Client: My target is a plasmid stabilization protein from Mesorhizobium: MSYRVFFSRSAEEDFLSIIDFIAADNPARAFSFVDDLQRRVVELLAAFPKSGRSYGSFRYTVFGNYVVAYDIDETSKAVYVLLVSEGHRLWREVLDGRT

The starting binder is a nanobody: QVKLEESGGGLVQAGGSLRLSCAASGSISSISLMGWFRQAPGKEREFVADIYLLISFTYYADSVKGRFTIYRDNYKNTVYLQMNSLKPEDTAVYYCNAGDPDRRREYWGQGTQVTVSS

The predicted pose of the binder on its target:
């Protein structure tokens, strides 16, 4: 594993919002779903951070219905996840407002 | 502005256990990730374990999965690495790391030596 994956405060808040949304119907499944999503994100981006599609200076990749947007700091070998959003939402506008 | 102090290293026989501690102090309110790396002589530093502090997620290198456990004391701003079933291959200097992703800063401890004899 050559890159370390960080989640910005905003990206962590995105995960908490996903938990809240799912937990309205199924509290136990909310935590397991987000835990699995986090694991898949970390595993992919730590190994293959350049596999995502380009969006300006950012990259994004899709996990099921979710878009994960990030950038790469090659100097520190770090990936910074900046947004986790459902793919049909205006996530590009949200991402642009966070950066 | 962030200080990390490791402790708990030492000499142990193969199959034994050690617990490493990393206490964080200073400007720590924006630290969201803490973890452990290790470096054996003549080798590159390698990832061991991470704990994501807000979302309560842990992640391990394959080589330590099932043997090592990372956990935190929320009250003391301290992260622990419980190392069980130690092997000579685990011999290394172990470094604590903390990340502030919003400021894109990382902090490193001085390291603590772990030596596992056969």
């Amino acid at each position: 594993m050559s890159y370390r994956v960080f989640f910005s405060r905003s990206a962590e808040e995105d995960f908490l919002s996903i938990i809240d949304f799912i937990a309205a119907d199924n509290p136990a499944r909310a935590f397991s779903f987000v835990d699995d999503l986090q694991r898949r994100v970390v595993e992919l981006l730590a190994a293959f951070p350049k596999s995502g599609r380009s969006y300006g200076s950012f990259r994004y990749t899709v996990f099921g219905n979710y878009v994960v947007a990030y950038d790469i700091d090659e100097t520190s070998k770090a990936v910074y996840v900046l947004l986790v959003s459902e793919g049909h939402r205006l996530w590009r506008e949200v991402l642009d407002g966070r950066t | 502005q962030v200080k990390l102090e490791e402790s708990g290293g030492g000499l142990v026989q193969a199959g034994g256990s050690l617990r490493l501690s990393c206490a964080a102090s200073g400007s720590i309110s924006s630290i969201s990730l803490m973890g452990w790396f290790r470096q054996a002589p003549g080798k590159e530093r390698e990832f061991v374990a991470d704990i994501y502090l807000l979302i309560s997620f842990t992640y391990y290198a394959d080589s330590v999965k099932g043997r090592f456990t990372i956990y935190r004391d929320n009250y003391k701003n301290t992260v622990y690495l419980q190392m069980n079933s130690l092997k000579p291959e685990d011999t290394a200097v172990y470094y604590c790391n903390a990340g502030d992703p919003d400021r894109r800063r990382e902090y490193w401890g001085q390291g603590t030596q772990v030596t596992v004899s056969s």

How does it sit?

Consultant: All structures and binding outcomes here are computed predictions rather than measurements. Numbering is sequential along each chain, not by an antibody scheme.

The binder's CDR3 lies against target strand residues Phe6, Phe7 and Tyr80, while CDR2 reaches the helices bearing Phe15 and Gln38. Binder Asp50 and Glu106 form salt bridges with target Arg4, and binder Arg104 pairs with target Asp71.

Client: What do the binder mutations Gly35Leu and Tyr52Arg do in the first trial?

Consultant: They are predicted to weaken binding greatly. CDR1 position 35 only grazes target Arg4 either way. In CDR2, Arg52 still meets target Phe7 but loses tyrosine's hydrogen bond to the target's Val5 backbone, and binder Asp50 loses its salt bridge.

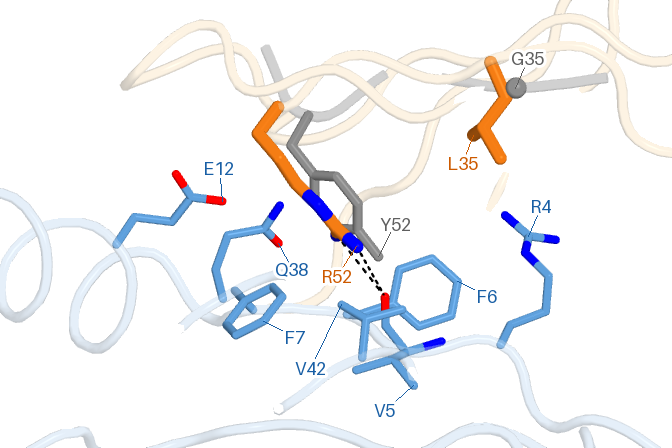
Tyr52Arg and Gly35Leu near target Arg4, Val5 and Phe7, with old side chains gray, new ones orange and target residues blue. In every panel, a dashed line is a polar contact in that particular model; the description keeps to bonds found in a majority of the models.

Client: And Tyr52Arg alone?

Consultant: That design is more likely to bind, by the model, and becomes the running best. Arg52 keeps both of tyrosine's contacts, while binder Ile55 gains target Leu16, Ile19 and Phe31. This hydrophobic packing may explain the gain, and the comparison implicates Gly35Leu in the previous loss.

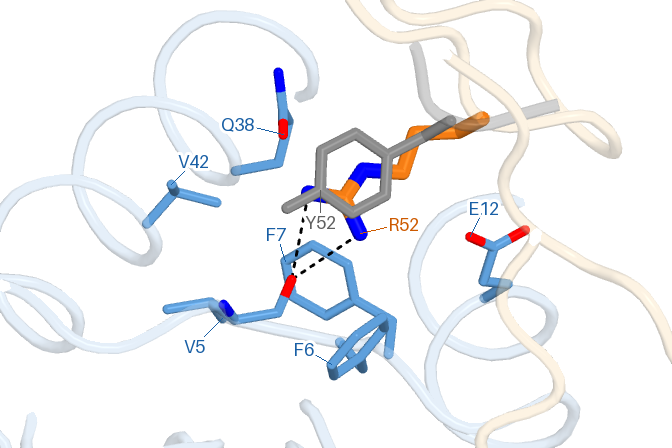
Tyr52Arg beside target Val5 and Phe7.

Client: What about adding Leu33Ile and Asp50Glu?

Consultant: Predicted binding is about the same, so neither is kept. Both preserve their chemistry: position 33 still rests on target Phe6, and either acid at 50 only brushes target Arg4 here.

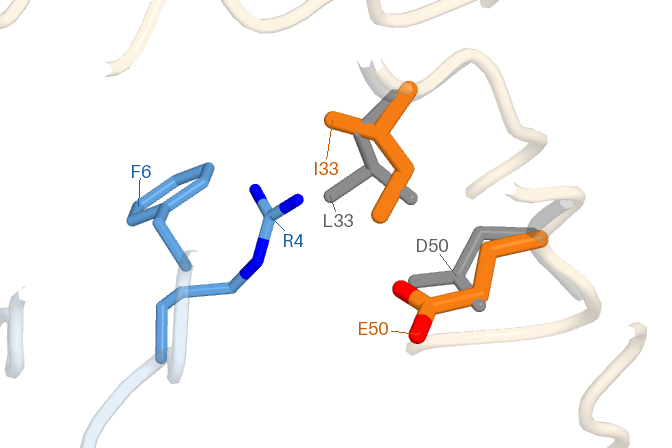
Leu33Ile and Asp50Glu near target Arg4 and Phe6.

Client: How do Ile31Leu, Leu33Val and Ile55Leu fare?

Consultant: They are predicted to strengthen binding, and all carry forward. In CDR1, position 31 has no lasting contact either way, and Val33 keeps target Phe6. In CDR2, Leu55 retains only target Ile19 from isoleucine's hydrophobic patch, while Tyr59 gains a hydrogen bond to target Gln38. No single mutation can take the credit.

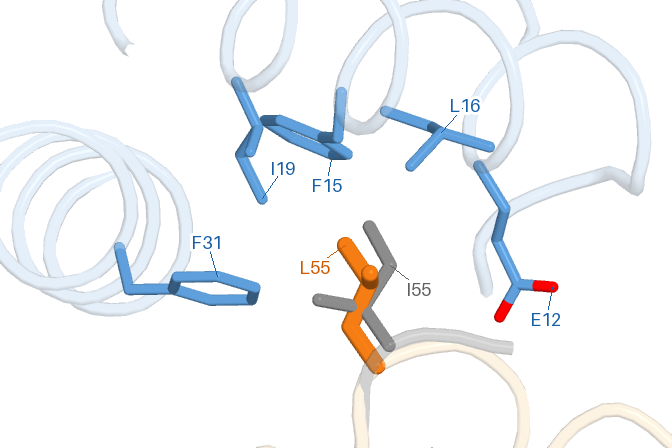
Ile55Leu among target Phe15, Leu16, Ile19 and Phe31.

Client: What follows from Leu54Ser, Leu55Asn and Pro101Gly?

Consultant: By the model, this variant is less likely to bind than the running best. Ser54 stays against target Glu12, and Asn55 trades target Ile19 for a hydrogen bond to Gln38. In CDR3, Gly101 scarcely reaches target Phe6, Phe7, Ser8 and Tyr80, where proline nestled. Losing that rigid ring plausibly contributes.

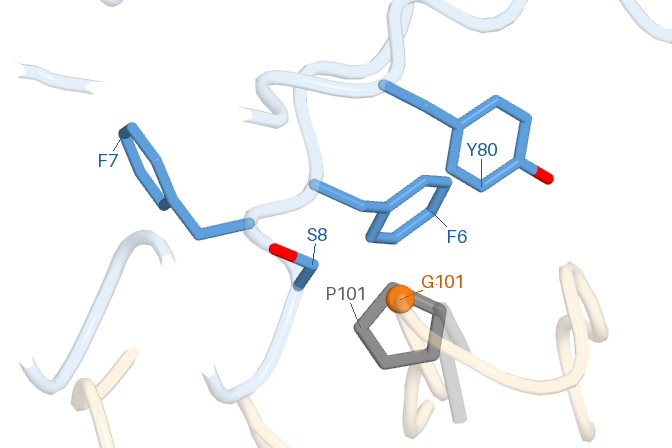
Pro101Gly facing target Phe6, Phe7, Ser8 and Tyr80.

Client: And Arg52His with Tyr59Phe?

Consultant: The pair is predicted to weaken binding sharply. His52 meets target Phe7 and hydrogen-bonds to Glu12, but gives up the Val5 backbone bond. Phe59 keeps its packing yet lacks the hydroxyl that bonded target Gln38. Binder Asp50's salt bridge also goes, so the polar losses may outweigh the gains.

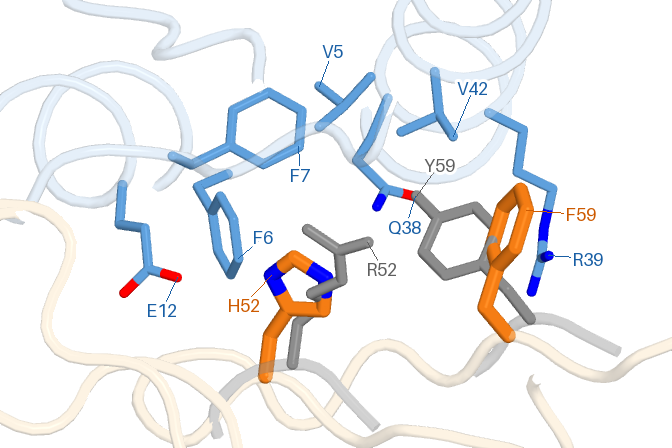
Arg52His and Tyr59Phe near target Val5, Phe7, Glu12 and Gln38.

Client: What does Leu55Ala do?

Consultant: It makes binding less likely, by the model. Alanine touches target Leu16 instead of Ile19, and the binder's bonds to target Arg4 from Asp50 and to target Val5 from Arg52 disappear. Shortening the side chain may let CDR2 settle differently.

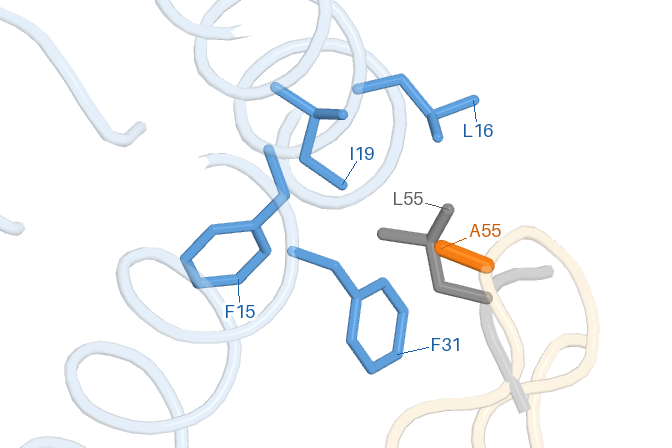
Leu55Ala near target Leu16 and Ile19.

Client: How about Arg104Thr in CDR3?

Consultant: This mutation is predicted to weaken binding greatly. Threonine still leans on target Tyr80, but is short and neutral, so the salt bridge to target Asp71 vanishes. That points to the charge pair as arginine's main contribution.

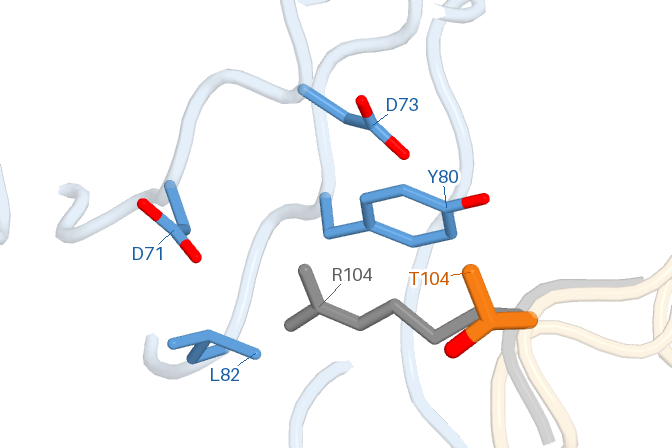
Arg104Thr beside target Asp71 and Tyr80.

Client: What comes of Thr58Asp with Pro101Trp?

Consultant: The design is far less likely to bind, by the model. In CDR2, Asp58 keeps a backbone hydrogen bond to target Arg39 and adds a salt bridge. However, Trp101 loses target Phe6, and neighboring binder Asp102 loses its bond to the target's Arg9 backbone. Tryptophan may be too bulky for proline's place.

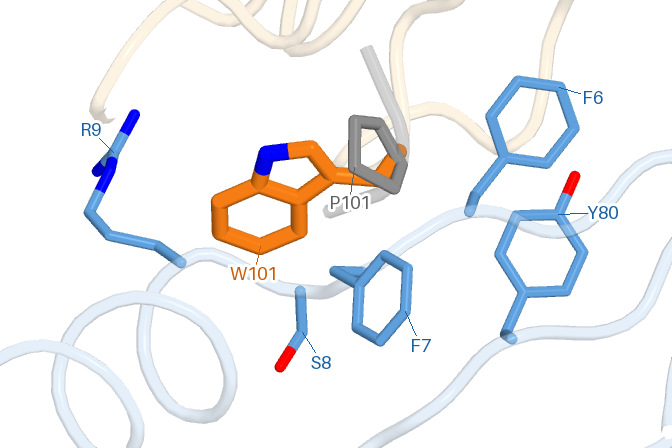
Pro101Trp near target Phe6, Arg9 and Tyr80.

Client: And Arg52Phe with Leu55Thr?

Consultant: Together they are predicted to strengthen binding, giving a new running best. Phe52 gives up the target Val5 bond but lies against target Phe7, and removes a positive charge close to target Arg4. Thr55 leaves target Ile19 to touch Phe15 and hydrogen-bond with Gln38, which suits a side chain bearing both methyl and hydroxyl groups. Either mutation, or both, could be responsible.

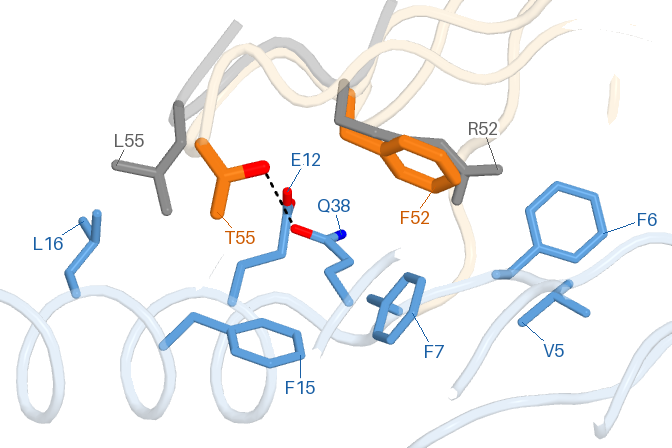
Arg52Phe and Leu55Thr among target Phe7, Phe15 and Gln38.

Client: What happens with Tyr59Glu and Arg104Asp?

Consultant: Binding becomes far less likely, by the model, and no reliable pose emerges. Tyr59 had rested on target Val42 and Glu43, and Arg104 had paired with target Asp71. Each new acid would therefore face a target acid, suggesting repulsion.

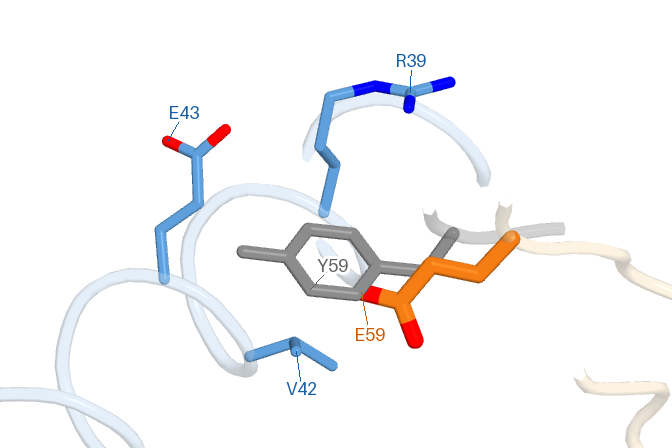
Tyr59Glu with target Arg39, Val42 and Glu43.

Client: How do Phe52Val, Thr55Val and Phe57Ile compare?

Consultant: They are predicted to weaken binding severely, leaving the binder's placement uncertain. These CDR2 mutations remove the ring on target Phe7, the hydroxyl bonding target Gln38, and the ring spanning target Asp35, Gln38 and Arg39. Branched aliphatic groups may not replace those contacts.

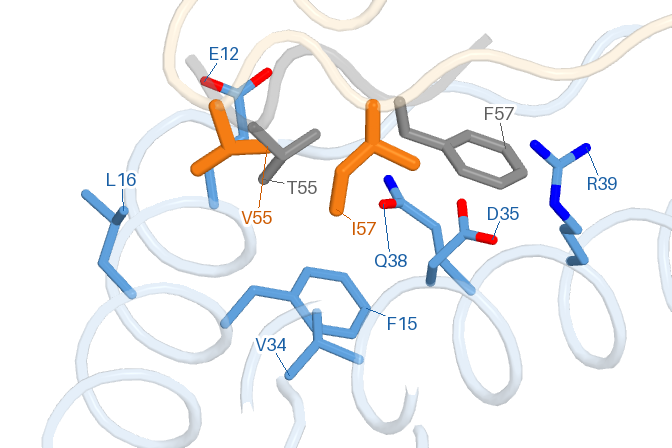
Phe57Ile and Thr55Val with target Phe15, Asp35, Gln38 and Arg39.

Client: And Tyr59Met by itself?

Consultant: It is predicted to weaken binding. Methionine keeps target Val42 but contacts Arg39 instead of Glu43. A flexible chain may cover this helix surface less well than a flat ring.

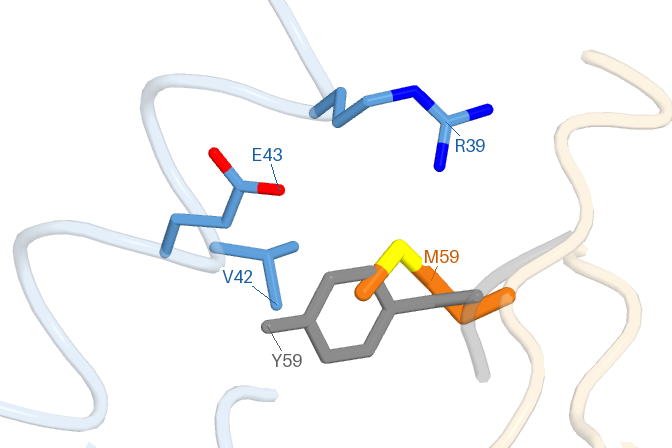
Tyr59Met beside target Arg39, Val42 and Glu43.

Client: What about Phe52His, Thr55Tyr and Phe57Tyr?

Consultant: By the model, that combination is much less likely to bind. Without a dependable pose, its contacts cannot explain why. Tyrosine might crowd threonine's place by target Phe15 and Gln38, and histidine offers target Phe7 a more polar partner.

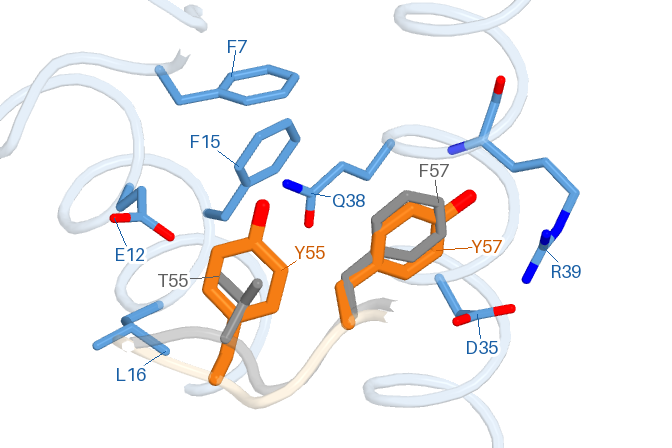
Thr55Tyr and Phe57Tyr, laid onto the earlier design's pose, near target Phe15, Asp35 and Gln38.

Client: How does the trial of Thr55Ser, Phe57Ile and Gly99Thr go?

Consultant: It is predicted to weaken binding greatly, with no trustworthy placement. Ser55 lacks threonine's methyl, Ile57 lacks the ring that lay along the target helix, and Thr99 adds bulk in CDR3 where glycine skimmed target Phe6. Their effects cannot be separated.

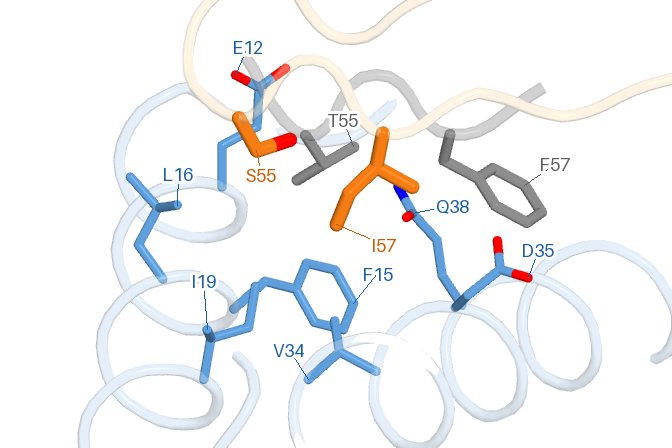
Phe57Ile and Thr55Ser with target Phe15, Asp35 and Gln38.

Client: And Phe52Lys with Glu106Asp?

Consultant: This variant is less likely to bind, by the model. Lys52 keeps target Phe7 and adds Glu12. In CDR3, Asp106 exchanges packing against target Phe6 for a salt bridge to Arg4. But binder Asp50 loses its own bridge, and Thr55 leaves target Phe15 and Gln38, which may cost more.

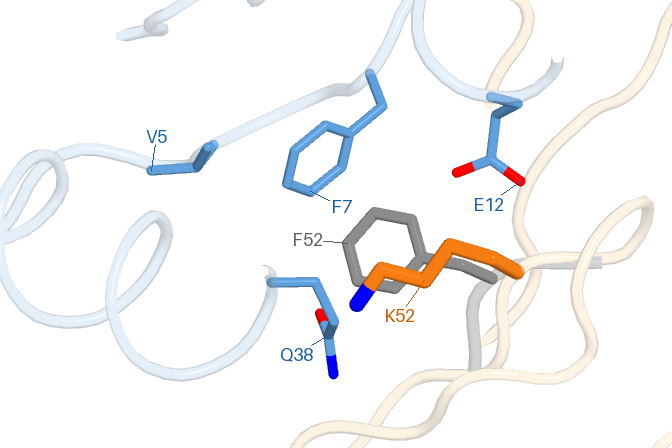
Phe52Lys near target Phe7 and Glu12.

Client: What does Gly99Pro do?

Consultant: It is predicted to weaken binding drastically, and the pose becomes uncertain. Glycine only skimmed target Phe6, so lost contact is a poor explanation. Proline may forbid a backbone shape that CDR3 needs.

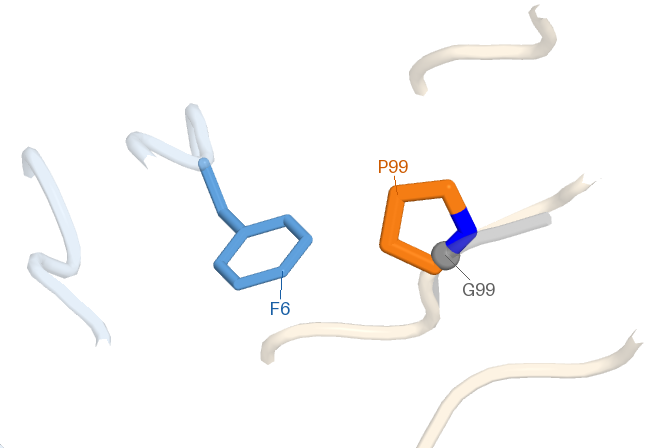
Gly99Pro with target Phe6.

Client: Which design is best overall?

Consultant: The one carrying Ile31Leu, Leu33Val, Tyr52Phe and Ile55Thr relative to the start. Its interface is confidently predicted, and by the model it is far more likely to bind than the starting design.

Its sequence is: QVKLEESGGGLVQAGGSLRLSCAASGSISSLSVMGWFRQAPGKEREFVADIFLLTSFTYYADSVKGRFTIYRDNYKNTVYLQMNSLKPEDTAVYYCNAGDPDRRREYWGQGTQVTVSS

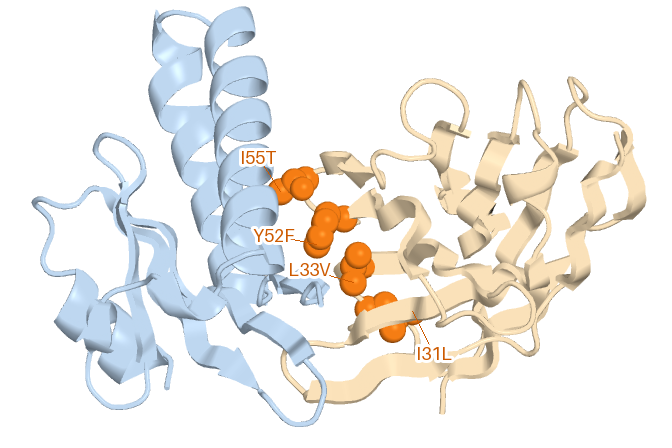
The whole final complex, target pale blue and binder pale orange, with side chains that differ from the start as orange spheres.

Client: So what does this target want from a binder?

Consultant: Along the target's strands, the predictions favor complementary charges and compact packing: binder Arg104 against target Asp71, binder Asp50 against target Arg4, and binder Pro101 among the target's aromatic rings. Toward the helices, they favor binder Leu54 on target Leu16, a small, partly polar Thr55 at target Phe15 and Gln38, and aromatic Phe57 and Tyr59 along the target's Asp35 to Glu43 stretch. Binder Phe52 covers target Phe7, although arginine also serves in an earlier background.

Single mutations give the clearest support for Arg104 and Tyr59, whereas the preferences for Phe52, Thr55, Phe57 and Pro101 rest on combined mutations. The predictions favor keeping the binder's glycines at 35 and 99, and avoiding acids opposite target acids, the loss of CDR2's aromatic rings, and large changes in size at 101.